# Tuning a minibinder against the ribosomal silencing factor RsfS

RsfS is a bacterial protein that binds the large ribosomal subunit and keeps it from joining the small one. The site used here combines a loop, a strand surface with aromatic and acidic side chains, and an aromatic-rich helical patch.

Target sequence: MSTSDSRSREKRPARKVAAAGGAGKPVADASSAELAREAAQHALAKKAEDLVVLDLRTLSPIADFFVIATGLSDVHVRAIADSVQEGLLAGSRRAKPWHLEGNDTLRWVLLDYVTVVVHVFQRGTREYYGLERFWGDAPREEIADAPGGAGGAA

Starting binder: NEFEEEKEKYIERLKERFKKFKNRLGALSSNERFEKAKKKIEDQLEEIAEELAEEIKEVEDDEEELEELEERMDLFFMMMRSLLTALIRQSQ

Modelled complex:
């Protein structure tokens, strides 16, 4: 029951939990929602397709958000993943992934930022594993709604 | 014969890797909060493993299809690895 939480916050799942005030360390102020949006922006900068953010905060403790994107080829997946890593490292949080997988094959690259996990798939792999179906109850956000077309030029 | 033996090798590898994953998951001395997540993850991955095994069993003399399923198995192993890694990190 906790101490006094009877608010029906479920009506506003998009509400950010602000890291209000006072924090002495700027890196510690980053909310997971902001980190997810930054990751999404860097993926879109390399024309990632079908970019989706899944909000897992009410569904699972393994992460707050998944950022899921599609690359059209090995090279494109690598470009997207590199852009996310470089962009988040250069940002005010200077975030580095705690763990990463998939650089060997580039069919599915996973960048684990603890509260945010970024998944960059090639087309068929994304459809087969259907992380979105696994977490079908998760609130879903499409960032910028920028399909970018296939790998840069449609 | 030879094709069916190859199919059995893939199915055995899939089952062995999933068993190893379950053993490692069960060995995590996690708190109560994580027990629910562990069960959900195990159930979901078991469903994928069962689907993969069925697809492999249904392949009939189509080496290309079988190779495609092997690739799917490898990515499934990556999925298991990434989820286990996340749970290990958070099982402090």
């Amino acid at each position: 029951m906790s101490t006094s939480d009877s608010r029906s916050r479920e009506k506003r799942p998009a509400r950010k939990v602000a890291a209000a005030g006072g924090a002495g360390k700027p890196v510690a102020d980053a909310s997971s929602a902001e980190l997810a949006r930054e990751a999404a922006q860097h993926a879109l900068a390399k024309k990632a397709e079908d970019l989706v953010v899944l909000d897992l905060r009410t569904l699972s403790p393994i992460a707050d958000f998944f950022v899921i994107a599609t690359g059209l080829s090995d090279v494109h997946v690598r470009a997207i993943a590199d852009s996310v890593q470089e962009g988040l490292l250069a940002g005010s949080r200077r975030a580095k992934p705690w763990h990463l997988e998939g650089n060997d094959t580039l069919r599915w690259v996973l960048l684990d930022y603890v509260t945010v996990v970024v998944h960059v798939f090639q087309r068929g792999t994304r459809e087969y594993y259907g992380l979105e179906r696994f977490w079908g109850d998760a609130p879903r956000e499409e960032i910028a709604d920028a399909p970018g077309g296939a790998g840069g030029a449609a | 014969n030879e094709f069916e033996e190859e199919k059995e090798k893939y199915i055995e590898r899939l089952k062995e890797r999933f068993k190893k994953f379950k053993n490692r998951l069960g060995a995590l001395s996690s708190n109560e909060r994580f027990e629910k997540a562990k069960k959900k993850i195990e159930d979901q991955l078991e469903e994928i493993a069962e689907e993969l095994a069925e697809e492999i069993k249904e392949v009939e003399d189509d080496e290309e299809e079988l190779e495609e399923l092997e690739e799917r198995m490898d990515l499934f192993f990556m999925m298991m690895r990434s989820l286990l890694t996340a749970l290990i990190r958070q099982s402090q």

The 92-residue binder met the target through its second and third helices. All structures were modelled, and the binding effects are estimates that nobody has checked experimentally. Each mutant was built on, and compared with, the best design so far, called the incumbent.

## 1. Leucine 75 to glycine

Predicted affinity after leucine 75 to glycine stood about level with the incumbent's. In helix 3 of the binder, Leu75 had rested against target Tyr129, whereas glycine only grazed that ring and Trp108. The packing seemed dispensable in this background, but removing it earned nothing, so the starting design stayed.

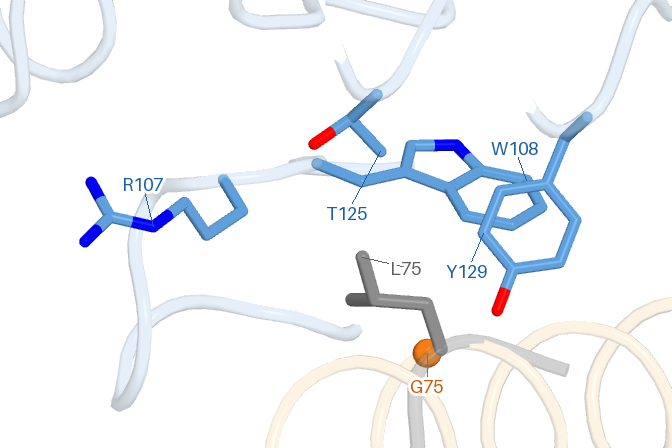
Leucine 75 to glycine, with the old side chain gray, the new residue orange, and target Arg107, Trp108, Thr125 and Tyr129 blue. In every panel, a dashed line is a polar contact in that particular model; the description keeps to bonds found in a majority of the models.

## 2. Glutamate 71 to leucine, leucine 83 to lysine

The computed verdict on glutamate 71 to leucine with leucine 83 to lysine was that binding worsened. These helix 3 residues had lightly touched target Arg107 and Ile62, respectively, and the mutant could not be placed reliably. A lysine charge beside hydrophobic Ile62 may have been costly, as may losing an acid near an arginine.

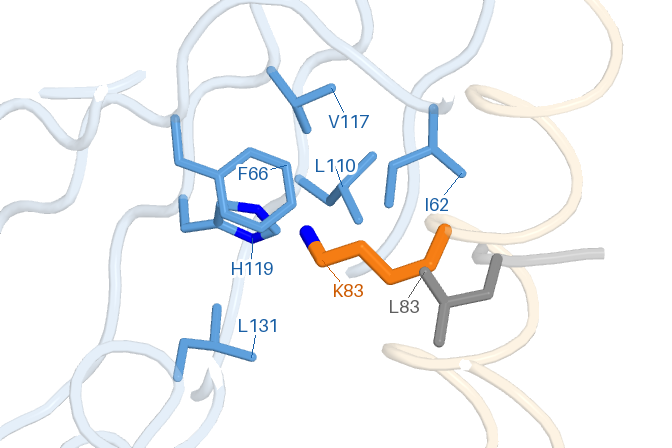
Leucine 83 to lysine, overlaid on the earlier pose near target Ile62, Phe66, Leu110 and Leu131.

## 3. Phenylalanine 76 to histidine, arginine 89 to glutamine

Phenylalanine 76 to histidine plus arginine 89 to glutamine gave a worse predicted binder. The backbone of binder Phe76 had hydrogen-bonded to target Tyr129. Farther along helix 3, Arg89 had formed a salt bridge with target Asp112, lain against Trp98 and Val114, and bonded to the Val114 backbone. Glutamine lacks arginine's charge and reach, a plausible cause, but with paired mutations and no trustworthy pose the blame stayed open.

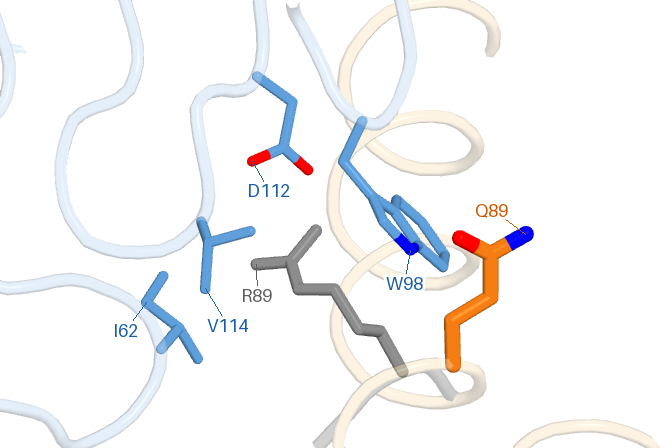
Arginine 89 to glutamine, superimposed on the earlier pose with target Ile62, Trp98, Asp112 and Val114.

## 4. Arginine 72 to glutamine, glutamine 90 to methionine

For arginine 72 to glutamine with glutamine 90 to methionine, modelled binding showed rough parity with the incumbent. Binder Gln72 preserved the contact with target Tyr128 and its own backbone bond to Tyr129, adding packing and another hydrogen bond there. Binder Met90 gave up glutamine's packing and backbone bond at target Ile62 and leaned on Pro61. Gains and losses may have cancelled, and neither mutation was kept.

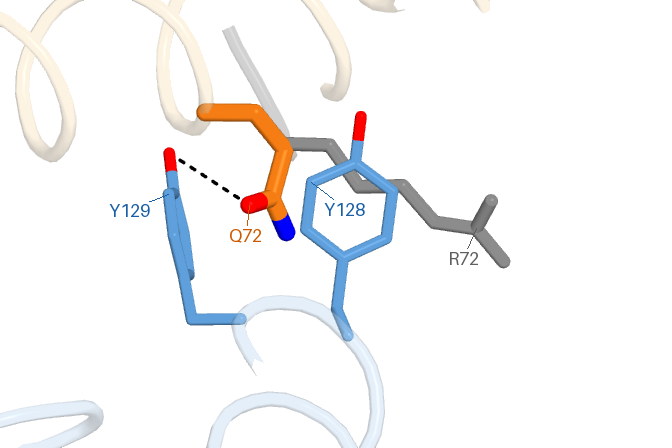
Arginine 72 to glutamine beside target Tyr128 and Tyr129.

## 5. Glutamine 44 to histidine

After glutamine 44 to histidine, predicted affinity stood above the incumbent's. In helix 2, Gln44 had touched target Phe134 and hydrogen-bonded to its backbone. Histidine stayed against Phe134 but bonded to the backbone of target Tyr129. Its flat, polar ring may suit a spot offering both an aromatic neighbour and exposed backbone.

Elsewhere, binder Gln90 gained a bond to the target's Pro61 backbone, while binder Phe76 lost its bond to Tyr129 and binder Arg89 left Trp98. His44 was carried forward.

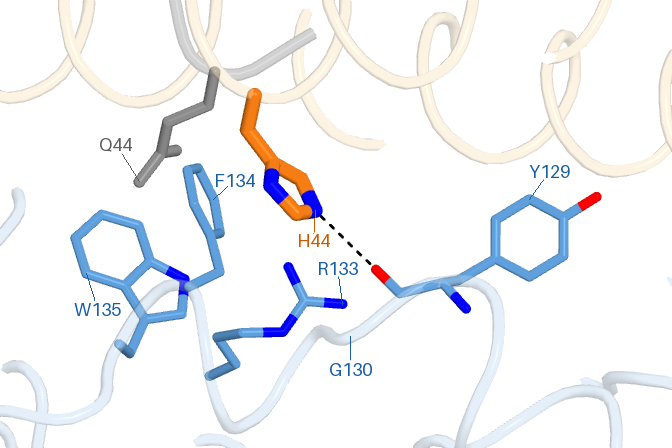
Glutamine 44 to histidine among target Tyr129, Gly130, Arg133, Phe134 and Trp135.

## 6. Leucine 75 to tyrosine, methionine 79 to aspartate

With leucine 75 to tyrosine and methionine 79 to aspartate, the predicted verdict was sharply worsened binding. Both original residues had covered target Trp108, with Leu75 also reaching Tyr129. No dependable pose emerged. Burying a carboxylate against tryptophan is generally expensive, and tyrosine might have crowded the patch, so either could have contributed.

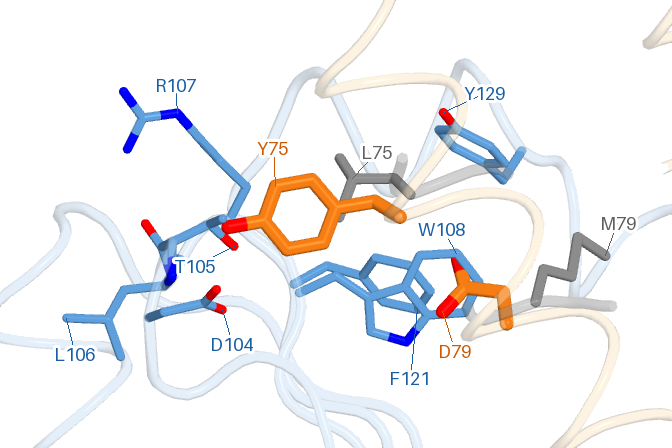
Leucine 75 to tyrosine and methionine 79 to aspartate, laid over the earlier pose near target Arg107, Trp108 and Tyr129.

## 7. Isoleucine 48 to glutamate, arginine 72 to glutamine

Isoleucine 48 to glutamate with arginine 72 to glutamine made a far worse binder in the prediction. Binder Ile48 had brushed target Tyr129, and Arg72 had engaged both that residue and Tyr128. The mutant's placement was uncertain. Since Gln72 was tolerated in mutant 4, suspicion fell on the new acid beside the aromatic patch, though the backgrounds differed.

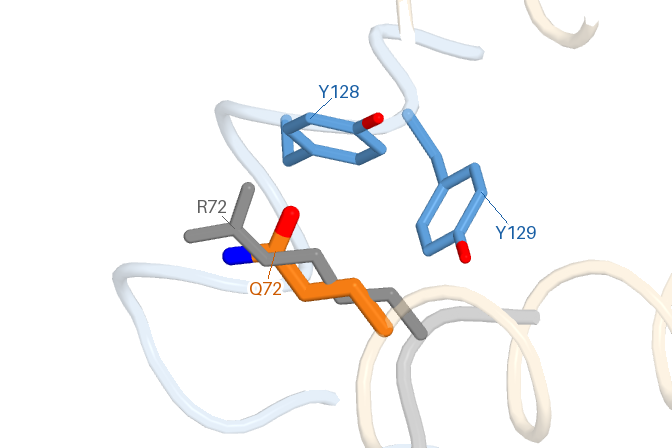
Arginine 72 to glutamine with target Tyr128 and Tyr129.

## 8. Arginine 33 to isoleucine

When arginine 33 to isoleucine was examined, computed binding was on a par with the incumbent's. From helix 2, Arg33 had hydrogen-bonded to the target backbone at Arg57 and Ser60, while isoleucine scarcely reached Leu59. Those bonds may have been worth little because water competes for exposed polar groups. Arginine stayed.

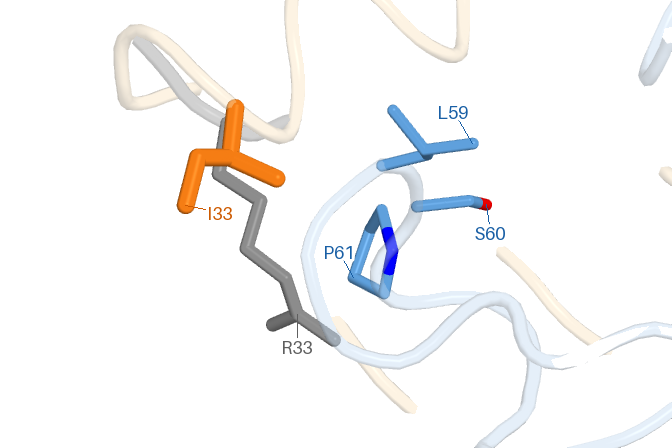
Arginine 33 to isoleucine near target Leu59, Ser60 and Pro61, with the old binder laid onto the new pose.

## 9. Leucine 83 to tyrosine

Predicted affinity after leucine 83 to tyrosine stood far above the incumbent's. Leu83, in helix 3, had hardly met target Ile62. Tyrosine settled against it and hydrogen-bonded to target Trp135. The likely explanation is that the ring filled hydrophobic space that leucine left open while delivering its hydroxyl to a partner.

Binder Ile41 also gained contact with Ile62 and binder Phe76 recovered its bond to Tyr129, although binder Arg89 lost its bond to the Val114 backbone. Tyr83 joined His44 in the incumbent.

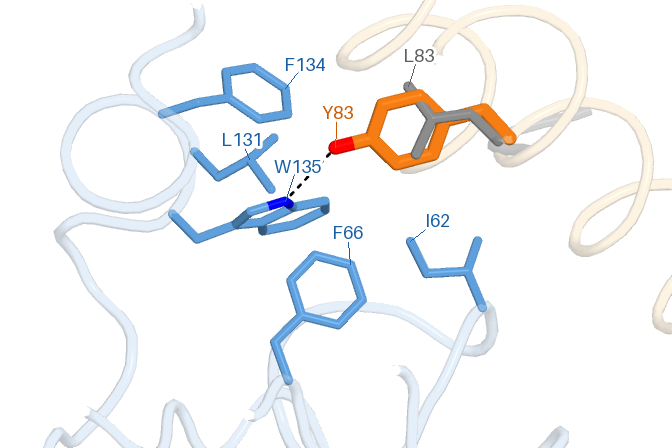
Leucine 83 to tyrosine among target Ile62, Phe66, Leu131, Phe134 and Trp135.

## 10. Alanine 86 to methionine

The modelled verdict on alanine 86 to methionine was that binding held about steady. Binder Ala86 already sat against target Ile62, and methionine extended that contact to Val117. Immobilising a flexible side chain may have offset the extra packing. Alanine was retained.

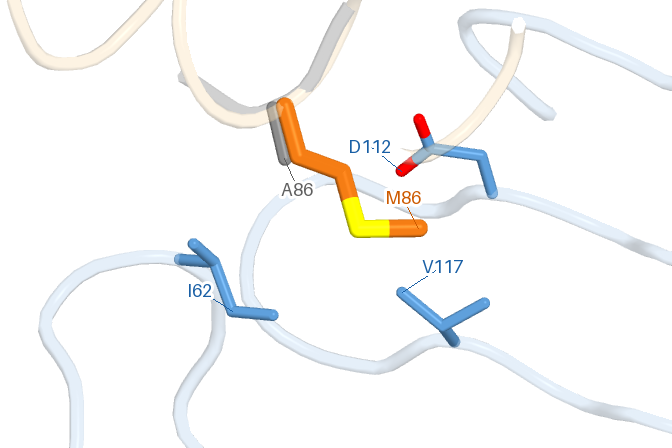
Alanine 86 to methionine near target Ile62, Asp112 and Val117.

## 11. Leucine 75 to glycine, alanine 86 to methionine

Leucine 75 to glycine together with alanine 86 to methionine yielded a worse predicted binder. Met86 again reached target Ile62 and Val117. Binder Leu75 by now lay against target Arg107, Trp108 and Tyr129, and glycine surrendered most of that. Binder Leu52 and Glu55 also lost interactions with target Tyr128.

Each mutation had been neutral alone, but glycine was tested on the starting design. Leu75 may have become more important since then, or the two mutations may have combined badly.

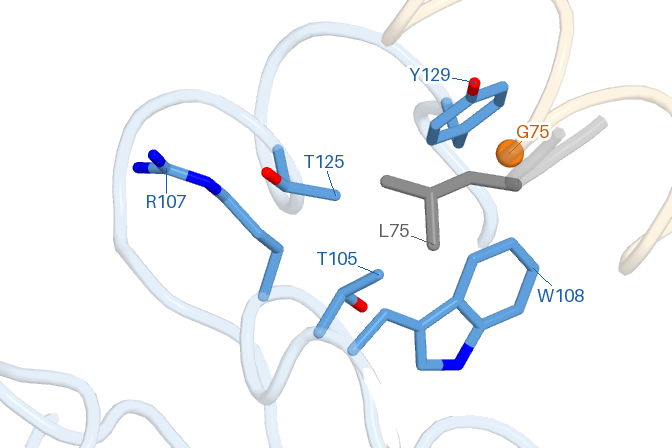
Leucine 75 to glycine facing target Thr105, Arg107, Trp108, Thr125 and Tyr129.

## 12. Glutamate 55 to aspartate, methionine 78 to isoleucine

For glutamate 55 to aspartate with methionine 78 to isoleucine, the computed result was a large loss of binding. In helix 2, Glu55 had packed against and hydrogen-bonded to target Tyr128, which the shorter aspartate only skimmed. In helix 3, Met78 had spanned target Glu101 and Trp108, but branched isoleucine kept only Glu101. Both lost reach, and this mutant could not separate their effects.

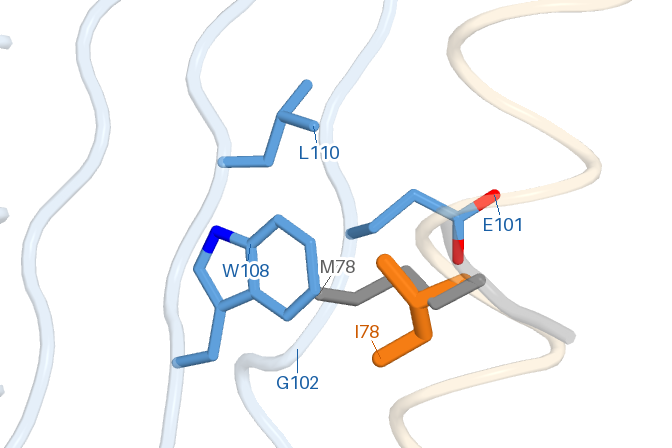
Methionine 78 to isoleucine by target Glu101, Gly102, Trp108 and Leu110.

## 13. Phenylalanine 77 to lysine

Expected affinity after phenylalanine 77 to lysine fell below the incumbent's. Neither residue at this helix 3 position made lasting contact with the target, so direct contacts did not explain it. Binder Ile41 lost target Ile62, and binder Phe76 lost its bond to Tyr129, while contacts appeared at target Pro61 and Tyr128. Perhaps Phe77 helped hold the binder's helices in position.

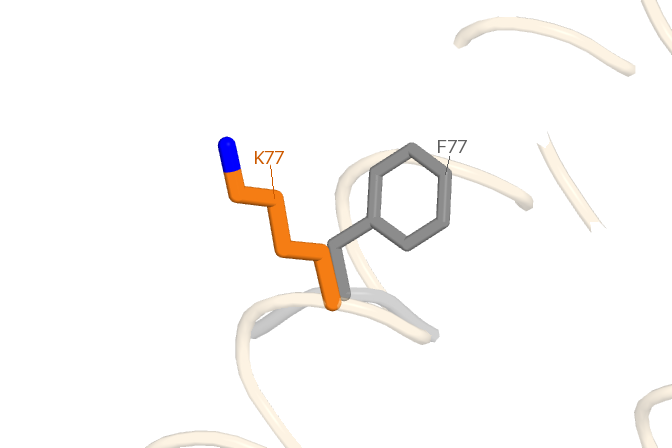
Phenylalanine 77 to lysine, with no target residue close enough to draw.

## 14. Lysine 40 to asparagine, leucine 75 to phenylalanine

The verdict on lysine 40 to asparagine with leucine 75 to phenylalanine was greatly worsened predicted binding. Phe75 kept leucine's partners and added target Thr105 and Thr125. In helix 2, however, Asn40 nearly lost lysine's contact with target Phe134, and binder Ile41 came off that ring too. Uncovering Phe134 or wedging in a bulkier residue at 75 could each have been responsible.

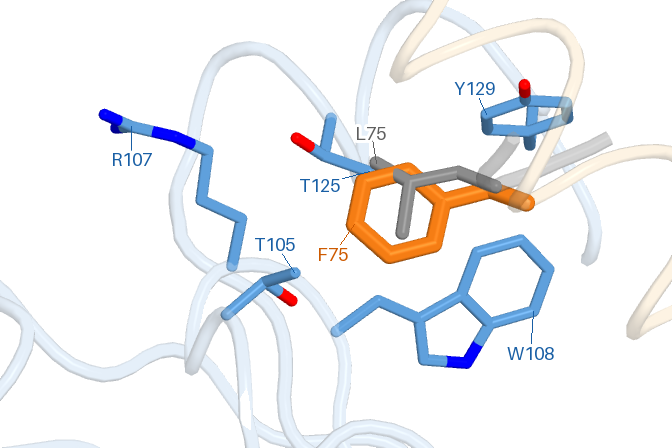
Leucine 75 to phenylalanine among target Thr105, Arg107, Trp108, Thr125 and Tyr129.

## 15. Glutamate 55 to aspartate, glutamine 90 to alanine

Glutamate 55 to aspartate plus glutamine 90 to alanine produced a better predicted binder. Binder Asp55 lost the hydrogen bond and most of the contact with target Tyr128, while Ala90 rested on target Pro61 as glutamine had. The contacts did not account for the gain, and neither mutation could be credited alone. Both were carried forward. Asp55's presence here made Ile78 the likelier problem in mutant 12.

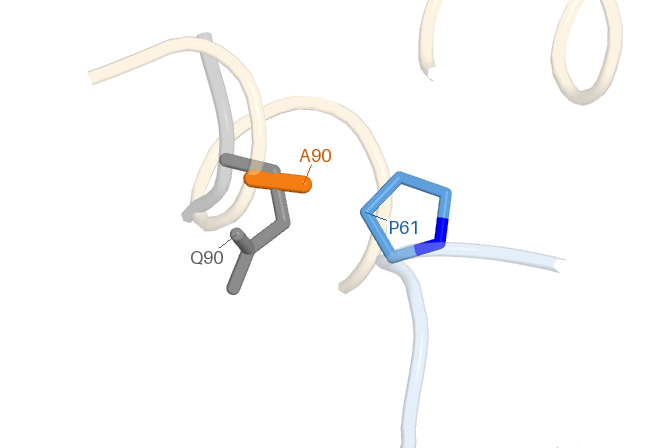
Glutamine 90 to alanine next to target Pro61.

## 16. Aspartate 74 to lysine, methionine 78 to isoleucine

Modelled binding for aspartate 74 to lysine with methionine 78 to isoleucine showed a loss relative to the incumbent. Binder position 74 had no persistent target contact either way, and Ile78 again kept target Glu101 but lost Trp108. A new salt bridge from binder Glu68 to target Arg107 did not rescue it. The repeat suggested that methionine's reach mattered, although isoleucine was never tested alone.

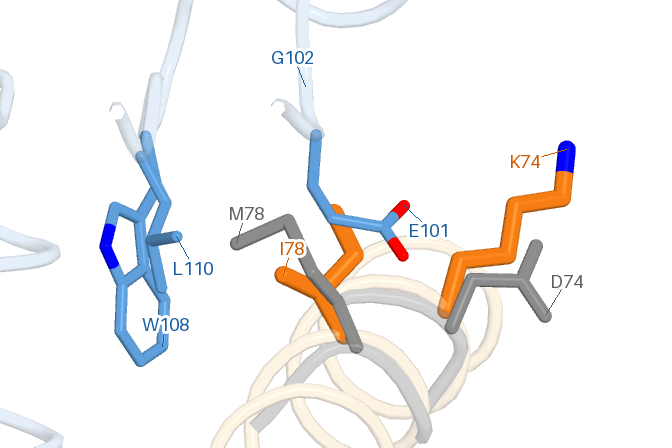
Methionine 78 to isoleucine and aspartate 74 to lysine, with target Glu101, Gly102, Trp108 and Leu110.

## 17. Arginine 72 to tyrosine

Predicted affinity after arginine 72 to tyrosine stood roughly level with the incumbent's. Binder Tyr72 lay against target Tyr128 and kept its backbone bond to Tyr129, as arginine and glutamine had, so side-chain identity seemed secondary here. Added contacts elsewhere, including a bond from binder Asp55 to Tyr128, brought no clear benefit, and arginine stayed.

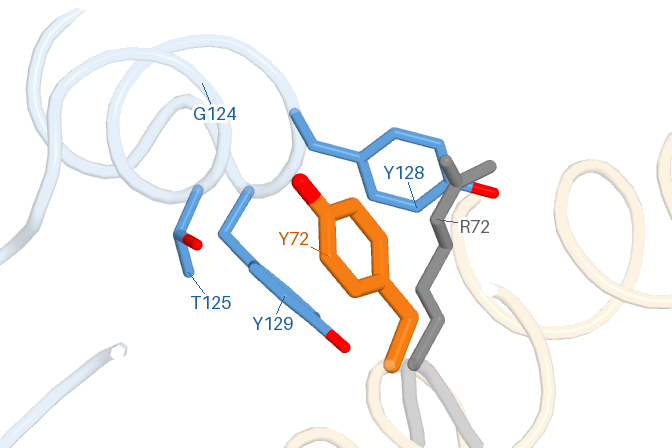
Arginine 72 to tyrosine near target Gly124, Thr125, Tyr128 and Tyr129.

## The resulting design

The best design was mutant 15, carrying glutamine 44 to histidine, glutamate 55 to aspartate, leucine 83 to tyrosine and glutamine 90 to alanine. It was predicted to bind far better than the start, with a confidently modelled interface.

Final sequence: NEFEEEKEKYIERLKERFKKFKNRLGALSSNERFEKAKKKIEDHLEEIAEELAEDIKEVEDDEEELEELEERMDLFFMMMRSYLTALIRASQ

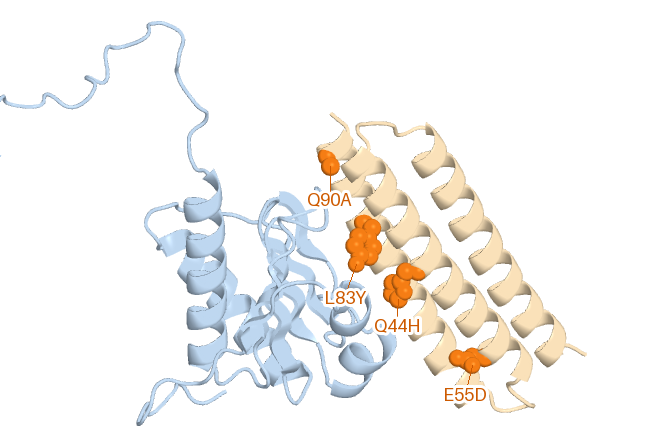
The whole final complex, with the target pale blue, the binder pale orange and the mutated side chains as orange spheres.

## What RsfS wants from a binder

The predictions favored hydrophobic cover for target Ile62, Trp108, Tyr129 and Phe134, with well-placed hydrogen bonds alongside. The clearest gains came from rings that could provide both: binder Tyr83, reaching Ile62 and Trp135, and binder His44, against Phe134.

Around these, the favored binder kept Lys40 and Ile41 over target Phe134, Ile48 against Tyr129, and Leu75, Met78 and Met79 around Trp108, with a long, unbranched side chain apparently preferred at 78. Binder Glu71, Arg81 and Arg89 met opposite charges at target Arg107, Glu101 and Asp112. Alanine sufficed at binder positions 86 and 90, the latter improving matters when paired with Asp55, and positions 33 and 72 tolerated substitution.

Mostly on the evidence of paired mutations, the predictions disfavored charges at the binder's hydrophobic positions 48, 79 and 83, shorter side chains at 40, 78 and 89, and aromatic bulk at 75. They also favored keeping binder Phe77, even though it made no lasting contact with the target.